Editing a nanobody against a bacterial helix-turn-helix protein

Our target is a bacterial helix-turn-helix domain-containing protein: MPTSILTTDDLYDFKLELLRELKKLLQDKAPTAIKKYLKSAEVMEMLQISPGTLQNLRINGTLPYTKIGGIILYEYEEILRILQENKVAS

Our starting nanobody, numbered sequentially along its chain, is: QVQLVESGGGLVQAGDSLRLSCAASGRTLGILSMGWFRQAPGKERERVASIVRSNGRIDYADSVKGRFTISRDNAKRTLYLQMNTLKPEDTAVYYCAAFHLRKGYYWGQGTQVTVSS

A model of the two together, with the target as the first chain:
């Protein structure tokens, strides 16, 4: 008798299992490091700098950036790297 | 305030090499990167090469990639530019630069490089 009755409990259980597997799959398929990106306004606020200073950071190669659809994005970890002091004494 | 003094410029033939030096003195706190710029007569000053102070990341202008090498000696507080396979279009005044996040650029006085054909 191949009768299976789907109860509301079965549906909730399936939903919870599906959400767990999707969460696991997304975490397993996500980049190993989740990169946090900032827009120009966020970078200016974080560093307390002017738009002109931010432009100089881009042009002189100090701060790498990615341009997507007219939007300039900056990787948070790269900002932290350029602020770290050189540990080698001069 | 950092002070920058360039040396090593001169007149050379196409195909020759030159090594520029930039001695840095004074306070370097807040300097994020250093580099070399050049300005040919009648043209705007352009970036040639840069090095990020904290991690050593290097960037070159496309026109000099493979021919020029930027380097530094932190113990001597000196920045170098090794220029190989020089071309007449490399003729310019070369400036050492240091970029401070709050104060902007500090510049050296420049050193002339002239490449004859």
């Amino acid at each position: 008798m191949p009768t299976s009755i789907l109860t509301t409990d079965d549906l909730y259980d399936f939903k919870l299992e599906l959400l767990r597997e999707l969460k696991k799959l997304l975490q397993d398929k996500a980049p190993t490091a989740i990169k946090k990106y900032l827009k120009s306004a966020e970078v200016m606020e974080m560093l307390q700098i002017s738009p002109g200073t931010l432009q100089n950071l881009r042009i002189n190669g100090t701060l790498p950036y990615t341009k997507i659809g007219g939007i300039i994005l900056y990787e948070y970890e790269e900002i932290l790297r350029i602020l770290q002091e050189n540990k080698v004494a001069s | 305030q950092v002070q920058l003094v360039e040396s090593g410029g001169g007149l050379v033939q196409a195909g020759d090499s030159l090594r520029l030096s930039c001695a840095a003195s004074g306070r370097t706190l807040g300097i994020l990167s250093m580099g070399w710029f050049r300005q040919a007569p009648g043209k705007e000053r352009e970036r040639v090469a840069s090095i990020v102070r904290s991690n050593g990341r290097i960037d070159y202008a496309d026109s000099v990639k493979g021919r020029f090498t930027i380097s530094r000696d932190n113990a001597k507080r000196t920045l170098y530019l090794q220029m190989n396979t020089l071309k007449p279009e490399d003729t310019a005044v070369y400036y050492c630069a240091a970029f401070h996040l709050r104060k902007g650029y500090y510049w050296g006085q420049g050193t002339q490089v002239t490449v004859s054909s």

Every structure and binding effect here is inferred by computation rather than measured.

We begin with Leu29Ser/Phe99Trp/Lys103Glu, which lowers predicted affinity relative to the starting design. It removes a hydrophobic side chain from the binder's CDR1 loop, and enlarges a ring and reverses a charge in CDR3. Neither design docks reliably, so contacts cannot explain the loss. The starting design remains the template, meaning the best design so far, on which each candidate is built.

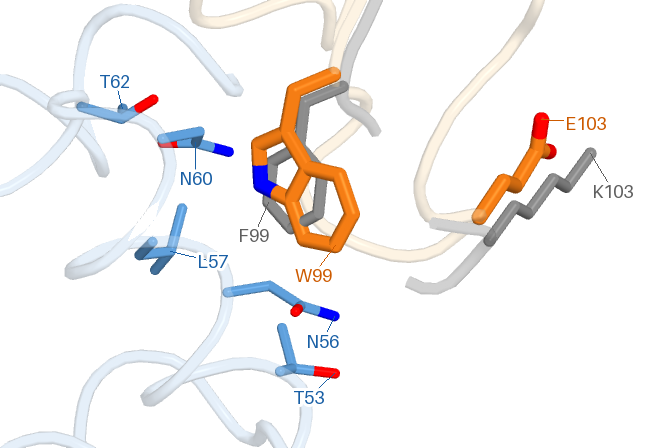
Phe99Trp/Lys103Glu near target Asn56, Leu57 and Asn60, with old side chains gray, new ones orange and target residues blue. Each close-up shows one of several predicted models, with close polar atoms joined by dashes; the discussion ignores those that don't recur across predictions.

For Arg102Phe, predicted binding is lower. This edit trades a flexible, positively charged CDR3 side chain for an aromatic ring. Arginine is preferred here, but without a dependable pose we cannot say why.

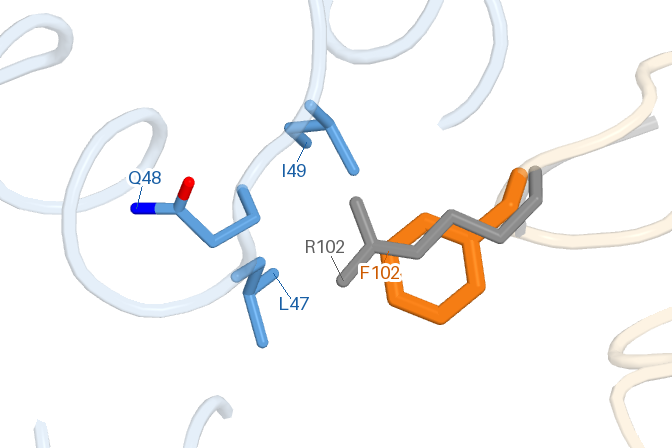
Arg102Phe beside target Leu47, Gln48 and Ile49.

Next comes Ser33Tyr/Ser54Leu/Asp59Ala, and the computed verdict is a loss. Two small serines, in CDR1 and CDR2, become bulky, and CDR2 sheds a negative charge. The binder's placement is still uncertain, and we cannot separate the three effects.

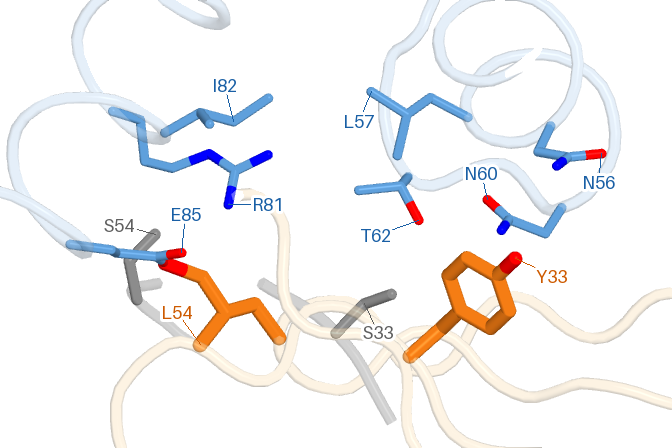
Ser33Tyr/Ser54Leu with target Thr62, Arg81 and Glu85.

For Arg57Asn/Leu101Tyr/Tyr105Ser, the model reports impaired binding. CDR2 loses a positive charge, while CDR3 gains a ring at one position and gives one up at another. Again we have no trustworthy contacts to interpret.

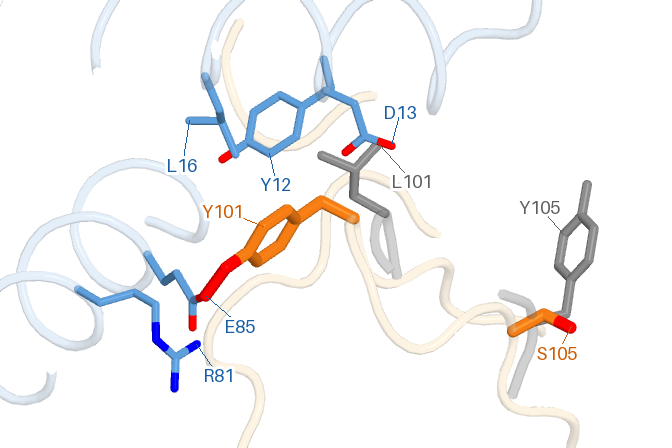
Leu101Tyr/Tyr105Ser, with the old binder laid onto the new pose, near target Tyr12, Leu16 and Arg81.

Asp59Asn is predicted to be beneficial, and this candidate becomes the template. The binder now settles into a credible pose, where its Asn59, in CDR2, just grazes target Asn60 and Gly61. Asparagine is about the size of aspartate but neutral, so the gain may come from removing a charge at the edge of the interface more than from these faint contacts.

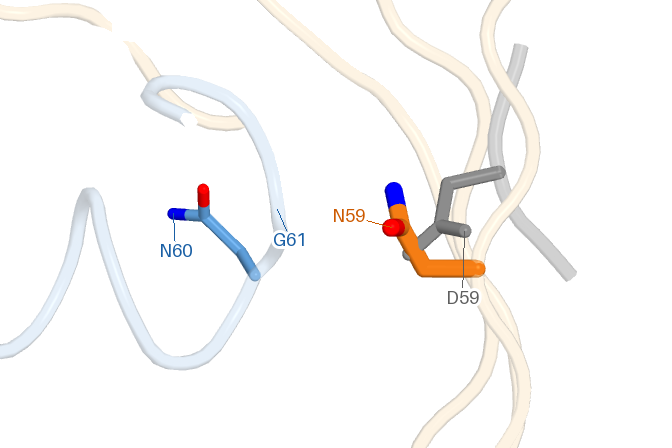
Asp59Asn beside target Asn60 and Gly61.

The Leu29Ser/Asn55Gly/Tyr105Phe variant is expected to bind worse. In the template, binder Tyr105 rests against target Asn56 and hydrogen-bonds to Asn60, while binder Leu29 and Asn55 only brush target Val88 and Arg81, respectively. Phenylalanine lacks tyrosine's hydroxyl, which might matter, but this candidate has no reliable pose in which to check.

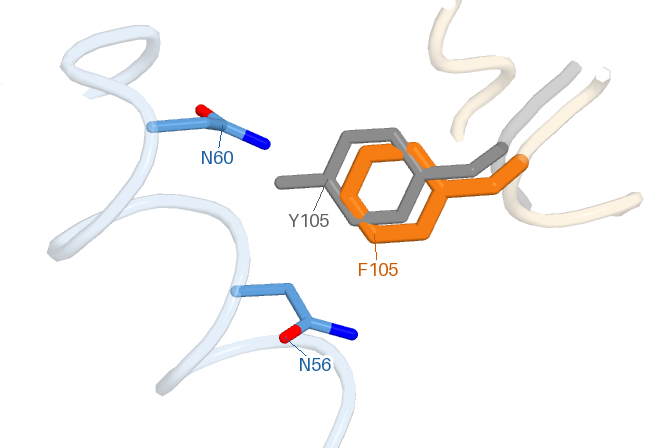
Tyr105Phe beside target Asn56 and Asn60.

With the template as the baseline, Leu29Pro/Asn59Asp lowers predicted affinity. Binder Pro29 packs against target Ala89 in place of leucine's light touch on Val88, and binder Arg47 gains contact with target Asn60. The restored Asp59 skims only target Gly61. Its returning charge is a plausible cause, although the proline may contribute.

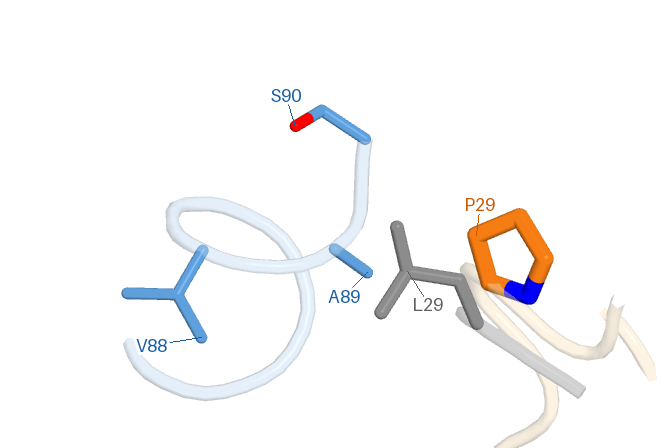
Leu29Pro near target Val88, Ala89 and Ser90.

For Leu32Phe, modelled binding is much lower. Binder Leu32, in CDR1, sits against target Thr62 and Glu85, and with phenylalanine the pose becomes uncertain. Both side chains are hydrophobic, so this single edit suggests a problem of shape, with too little room for a rigid ring.

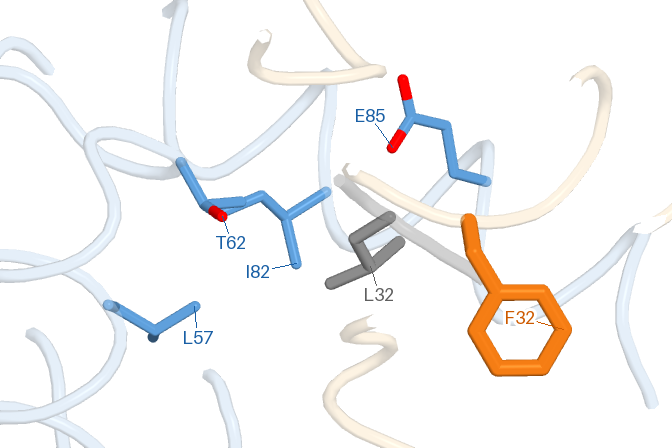
Leu32Phe laid onto the template's pose, among target Leu57, Thr62, Ile82 and Glu85.

We turn to Leu29Met/Phe99Leu, where the computed verdict is a large loss. The template's Phe99 lies against Asn56 and Leu57 on a target helix, whereas its Leu29 is peripheral. The candidate no longer docks convincingly. Leucine may cover that helix less well than a flat ring, though the paired edits leave this unproven.

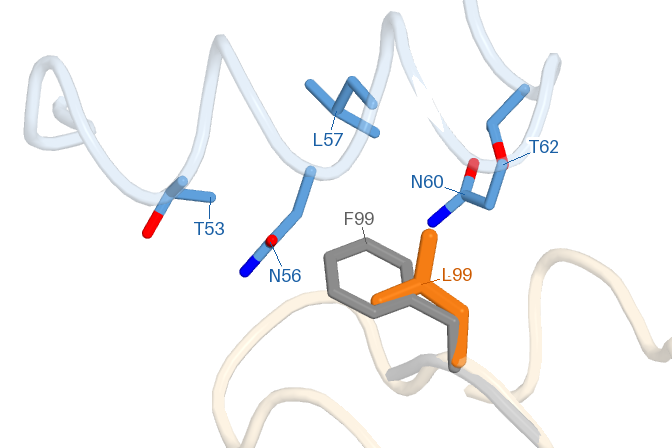
Phe99Leu laid onto the template's pose, near target Asn56, Leu57 and Asn60.

For Ser50Pro/Phe99Leu/Leu101Met, the model gives severely impaired binding and no dependable pose. In the template, binder Ser50 hydrogen-bonds to the backbone of target Asn60, and binder Leu101 nestles against target Ile49 and Leu57. Proline cannot donate a hydrogen bond, methionine reshapes a hydrophobic contact, and the ring at 99 is gone again. Any of these could hurt.

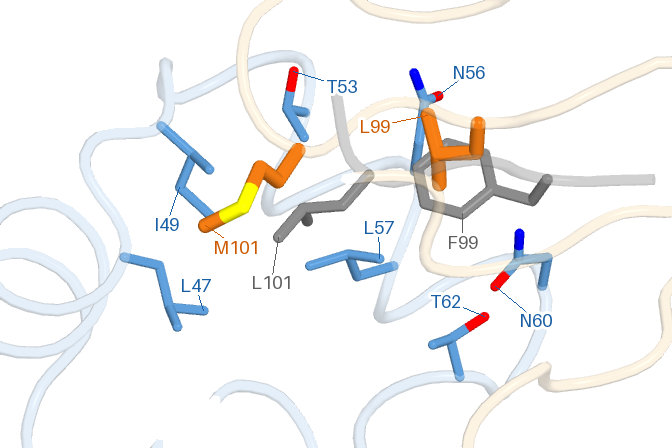
Phe99Leu/Leu101Met with target Ile49, Asn56 and Leu57.

Ser33Gln/Asn59His/Arg102Leu is predicted to be very harmful. Binder Ser33 normally hydrogen-bonds to target Thr62, and binder Arg102 to the backbone of target Leu47 and Gln48. Glutamine may be too long for the first job, and a leucine side chain cannot do the second. With histidine also added and the pose unresolved, we cannot assign blame.

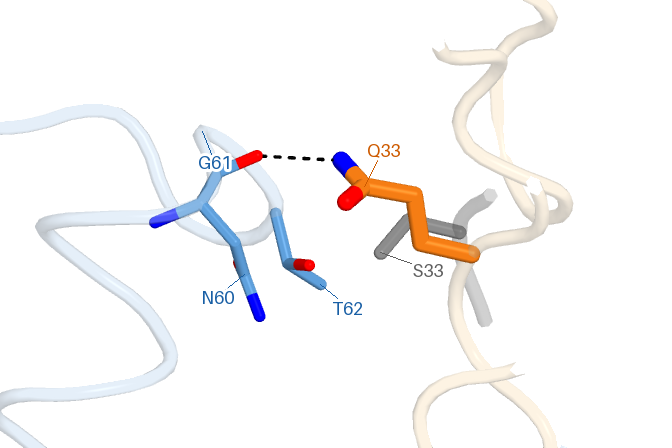
Ser33Gln near target Asn60, Gly61 and Thr62.

The Gly30Trp/Phe99Tyr variant is predicted to bind better, and both edits enter the template. Where Gly30 had no lasting contact, binder Trp30 leans on target Asn86 and forms a backbone hydrogen bond with it. Binder Tyr99 keeps a ring against target Leu57. Elsewhere, binder Arg53 gains a salt bridge to target Glu85, binder Ser54 switches from target Arg81 to Glu78, and binder Arg47 and Ser50 lose their bonds to the target backbone. Neither edit can claim the gain alone.

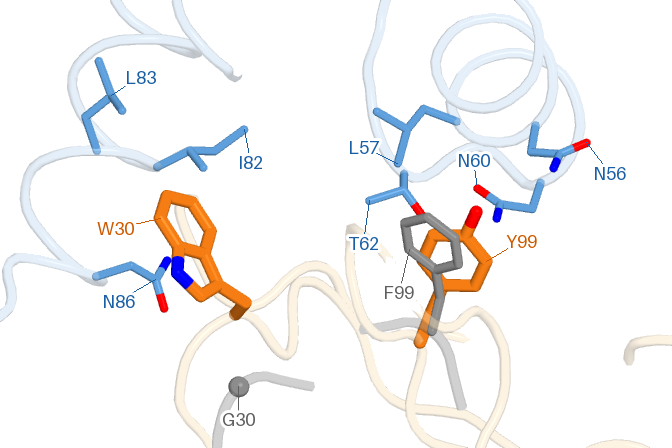
Gly30Trp/Phe99Tyr with target Leu57, Ile82 and Asn86.

Against this template, Tyr99Gly/Arg102Tyr sharply lowers predicted affinity. Glycine gives up the packing against target Leu57, and binder Ser33 loses its bond to target Thr62. Binder Tyr102 lies along target Leu47, Gln48 and Ile49, but keeps a backbone hydrogen bond only to Leu47. The added packing apparently cannot make up for what is removed.

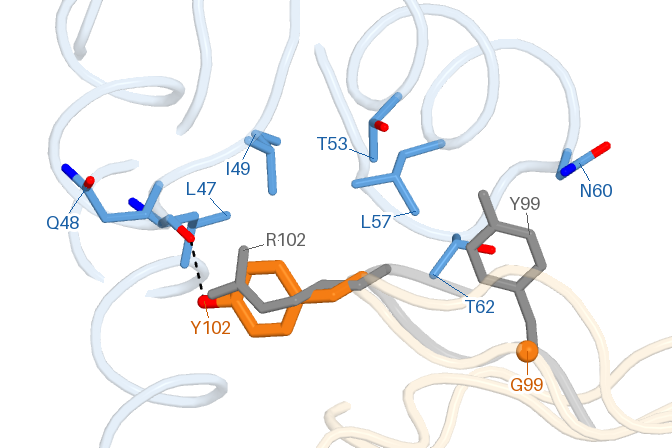
Tyr99Gly/Arg102Tyr with target Leu47, Gln48, Ile49 and Leu57.

For Leu29Glu/Trp30Gly/Ser33Thr, predicted binding is higher, and we carry all three forward. Binder positions 29 and 30 surrender their packing around target Asn86 and Val88, while binder Thr33, which retains a hydroxyl, keeps the bond to target Thr62. Binder Leu32, Ser50 and Ser54 regain contacts with target Glu85, Asn60 and Arg81, respectively, although binder Ser54 and Asn55 let go of target Glu78. Perhaps a less bulky CDR1 lets its neighbors seat better, but no single edit is isolated.

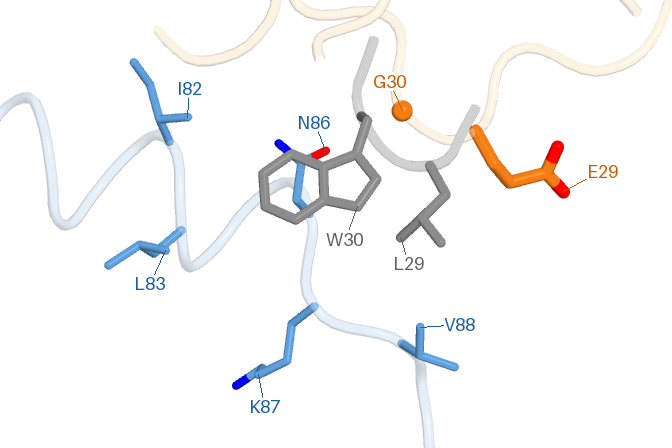
Leu29Glu/Trp30Gly near target Ile82, Asn86 and Val88.

Now take Arg57Gln/Leu101Tyr: the computed verdict is a large loss, with no reliable docking. The template's Arg57 hydrogen-bonds to the backbone of target Gly61 and Thr62, lies against Pro64 and forms a salt bridge with Glu78, despite the nearby positive charge of target Arg81. Glutamine has neither that reach nor that charge. Tyrosine, meanwhile, may crowd the spot where binder Leu101 meets target Ile49, Leu57 and Asn86.

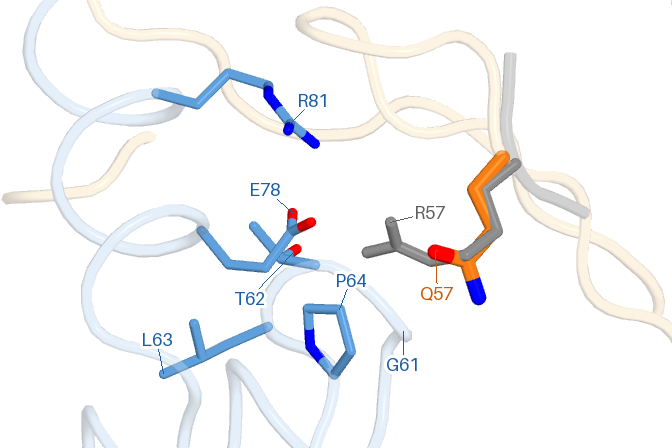
Arg57Gln among target Gly61, Thr62, Pro64, Glu78 and Arg81.

For Asn59Asp alone, the model reports impaired binding. Binder Asn59 lightly touches target Asn60 and Gly61, whereas aspartate reaches only Gly61, and binder Arg47 picks up packing against target Asn60. These small shifts explain little, but the preference for the neutral amide now holds in a second background.

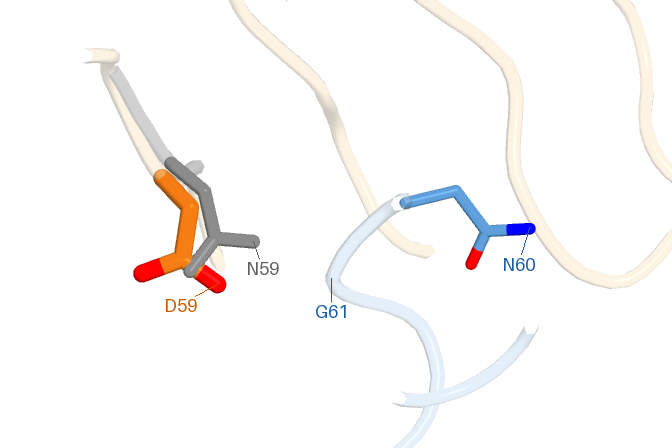
Asn59Asp beside target Asn60 and Gly61.

Leu101Glu is predicted to be very harmful. The glutamate keeps contact with target Asn86 but loses the hydrophobic pair Ile49 and Leu57, probably because a charge is costly to bury there. The disruption spreads: binder Leu32 leaves target Glu85, binder Arg57 loses its salt bridge, and binder Arg102 loses its bond to target Leu47.

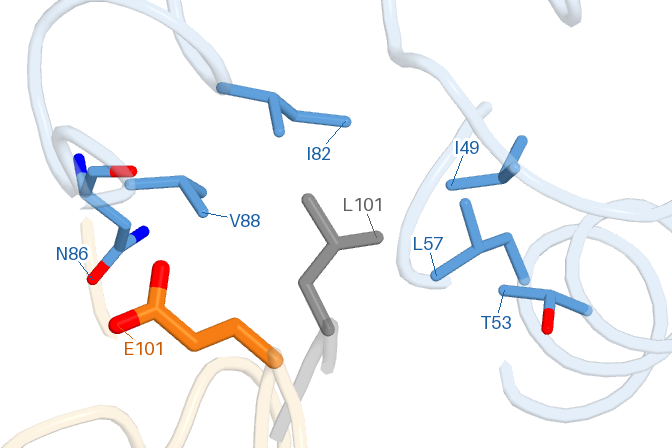
Leu101Glu among target Ile49, Leu57 and Asn86.

The Tyr105His variant is expected to bind worse. Like tyrosine, histidine rests on target Asn56 and hydrogen-bonds to Asn60. Binder Phe37 and Arg47 even gain packing against target Asn60, and binder Asn59 bonds to the backbone of target Gly61. The contacts do not explain this loss.

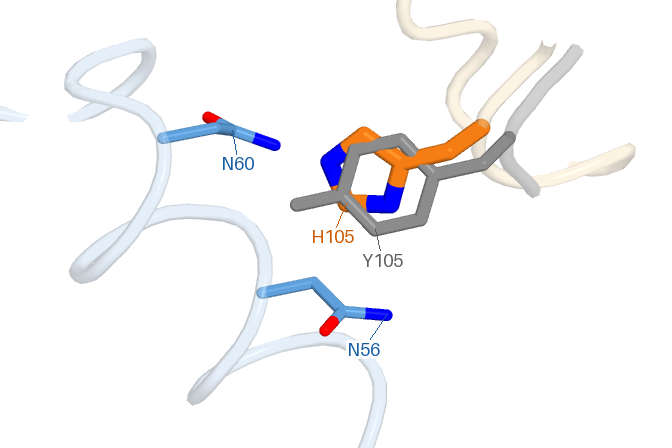
Tyr105His beside target Asn56 and Asn60.

Compared with the template, Gly30Trp/Arg57Met lowers predicted affinity. Binder Trp30 covers target Ile82, Leu83 and Asn86, where glycine hardly made contact. Binder Met57, however, only brushes target Gly61 and Pro64, without arginine's hydrogen bonds or salt bridge, and neighboring hydrogen bonds rearrange. Losing arginine is a plausible cause, but the tryptophan may share responsibility.

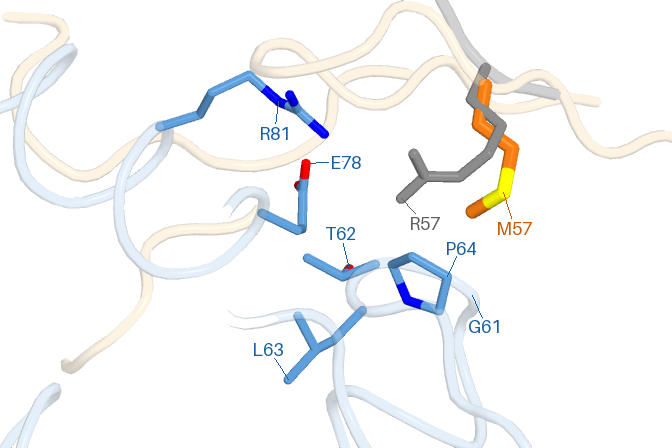
Arg57Met among target Gly61, Thr62, Pro64 and Glu78.

The best design overall therefore carries Leu29Glu/Ser33Thr/Asp59Asn/Phe99Tyr, with position 30 back at glycine. It is predicted to bind far better than the start, with moderate confidence in the modelled interface. Its sequence is: QVQLVESGGGLVQAGDSLRLSCAASGRTEGILTMGWFRQAPGKERERVASIVRSNGRINYADSVKGRFTISRDNAKRTLYLQMNTLKPEDTAVYYCAAYHLRKGYYWGQGTQVTVSS

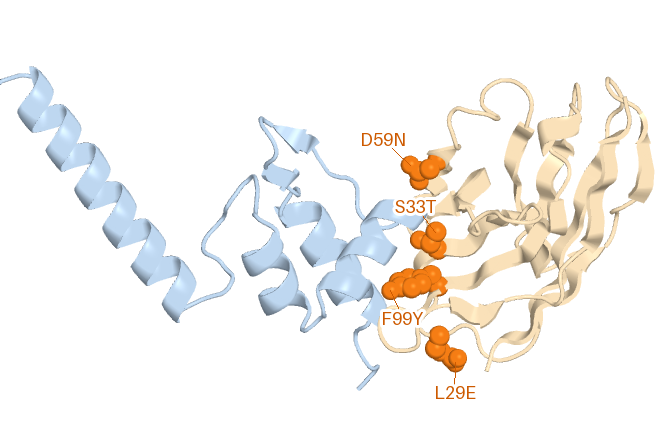
The final complex, with the target pale blue, the binder pale orange and side chains that differ from the start as orange spheres.

So what does this target want? The predictions favor hydrophobic cover for target Ile49 and Leu57 from binder Leu101, with an aromatic ring at binder position 99 and tyrosine at 105 along the helix bearing target Asn56 and Asn60. They also favor leucine at binder position 32, against target Thr62 and Glu85.

Around that core, the favored design places small hydroxyl-bearing residues at binder positions 33, 50 and 54 for hydrogen bonding. Its long Arg57 and Arg102 reach the target backbone, with Arg57 also pairing with target Glu78. These polar preferences, like the ring at 99, rest mostly on modelled contacts and combined edits.

The single edits give the clearest things to avoid in the binder: a negative charge at 59 or 101, phenylalanine at 32 or 102, and histidine at 105. Extra contacts alone do not ensure better predicted binding, and the predictions favor keeping this close fit intact.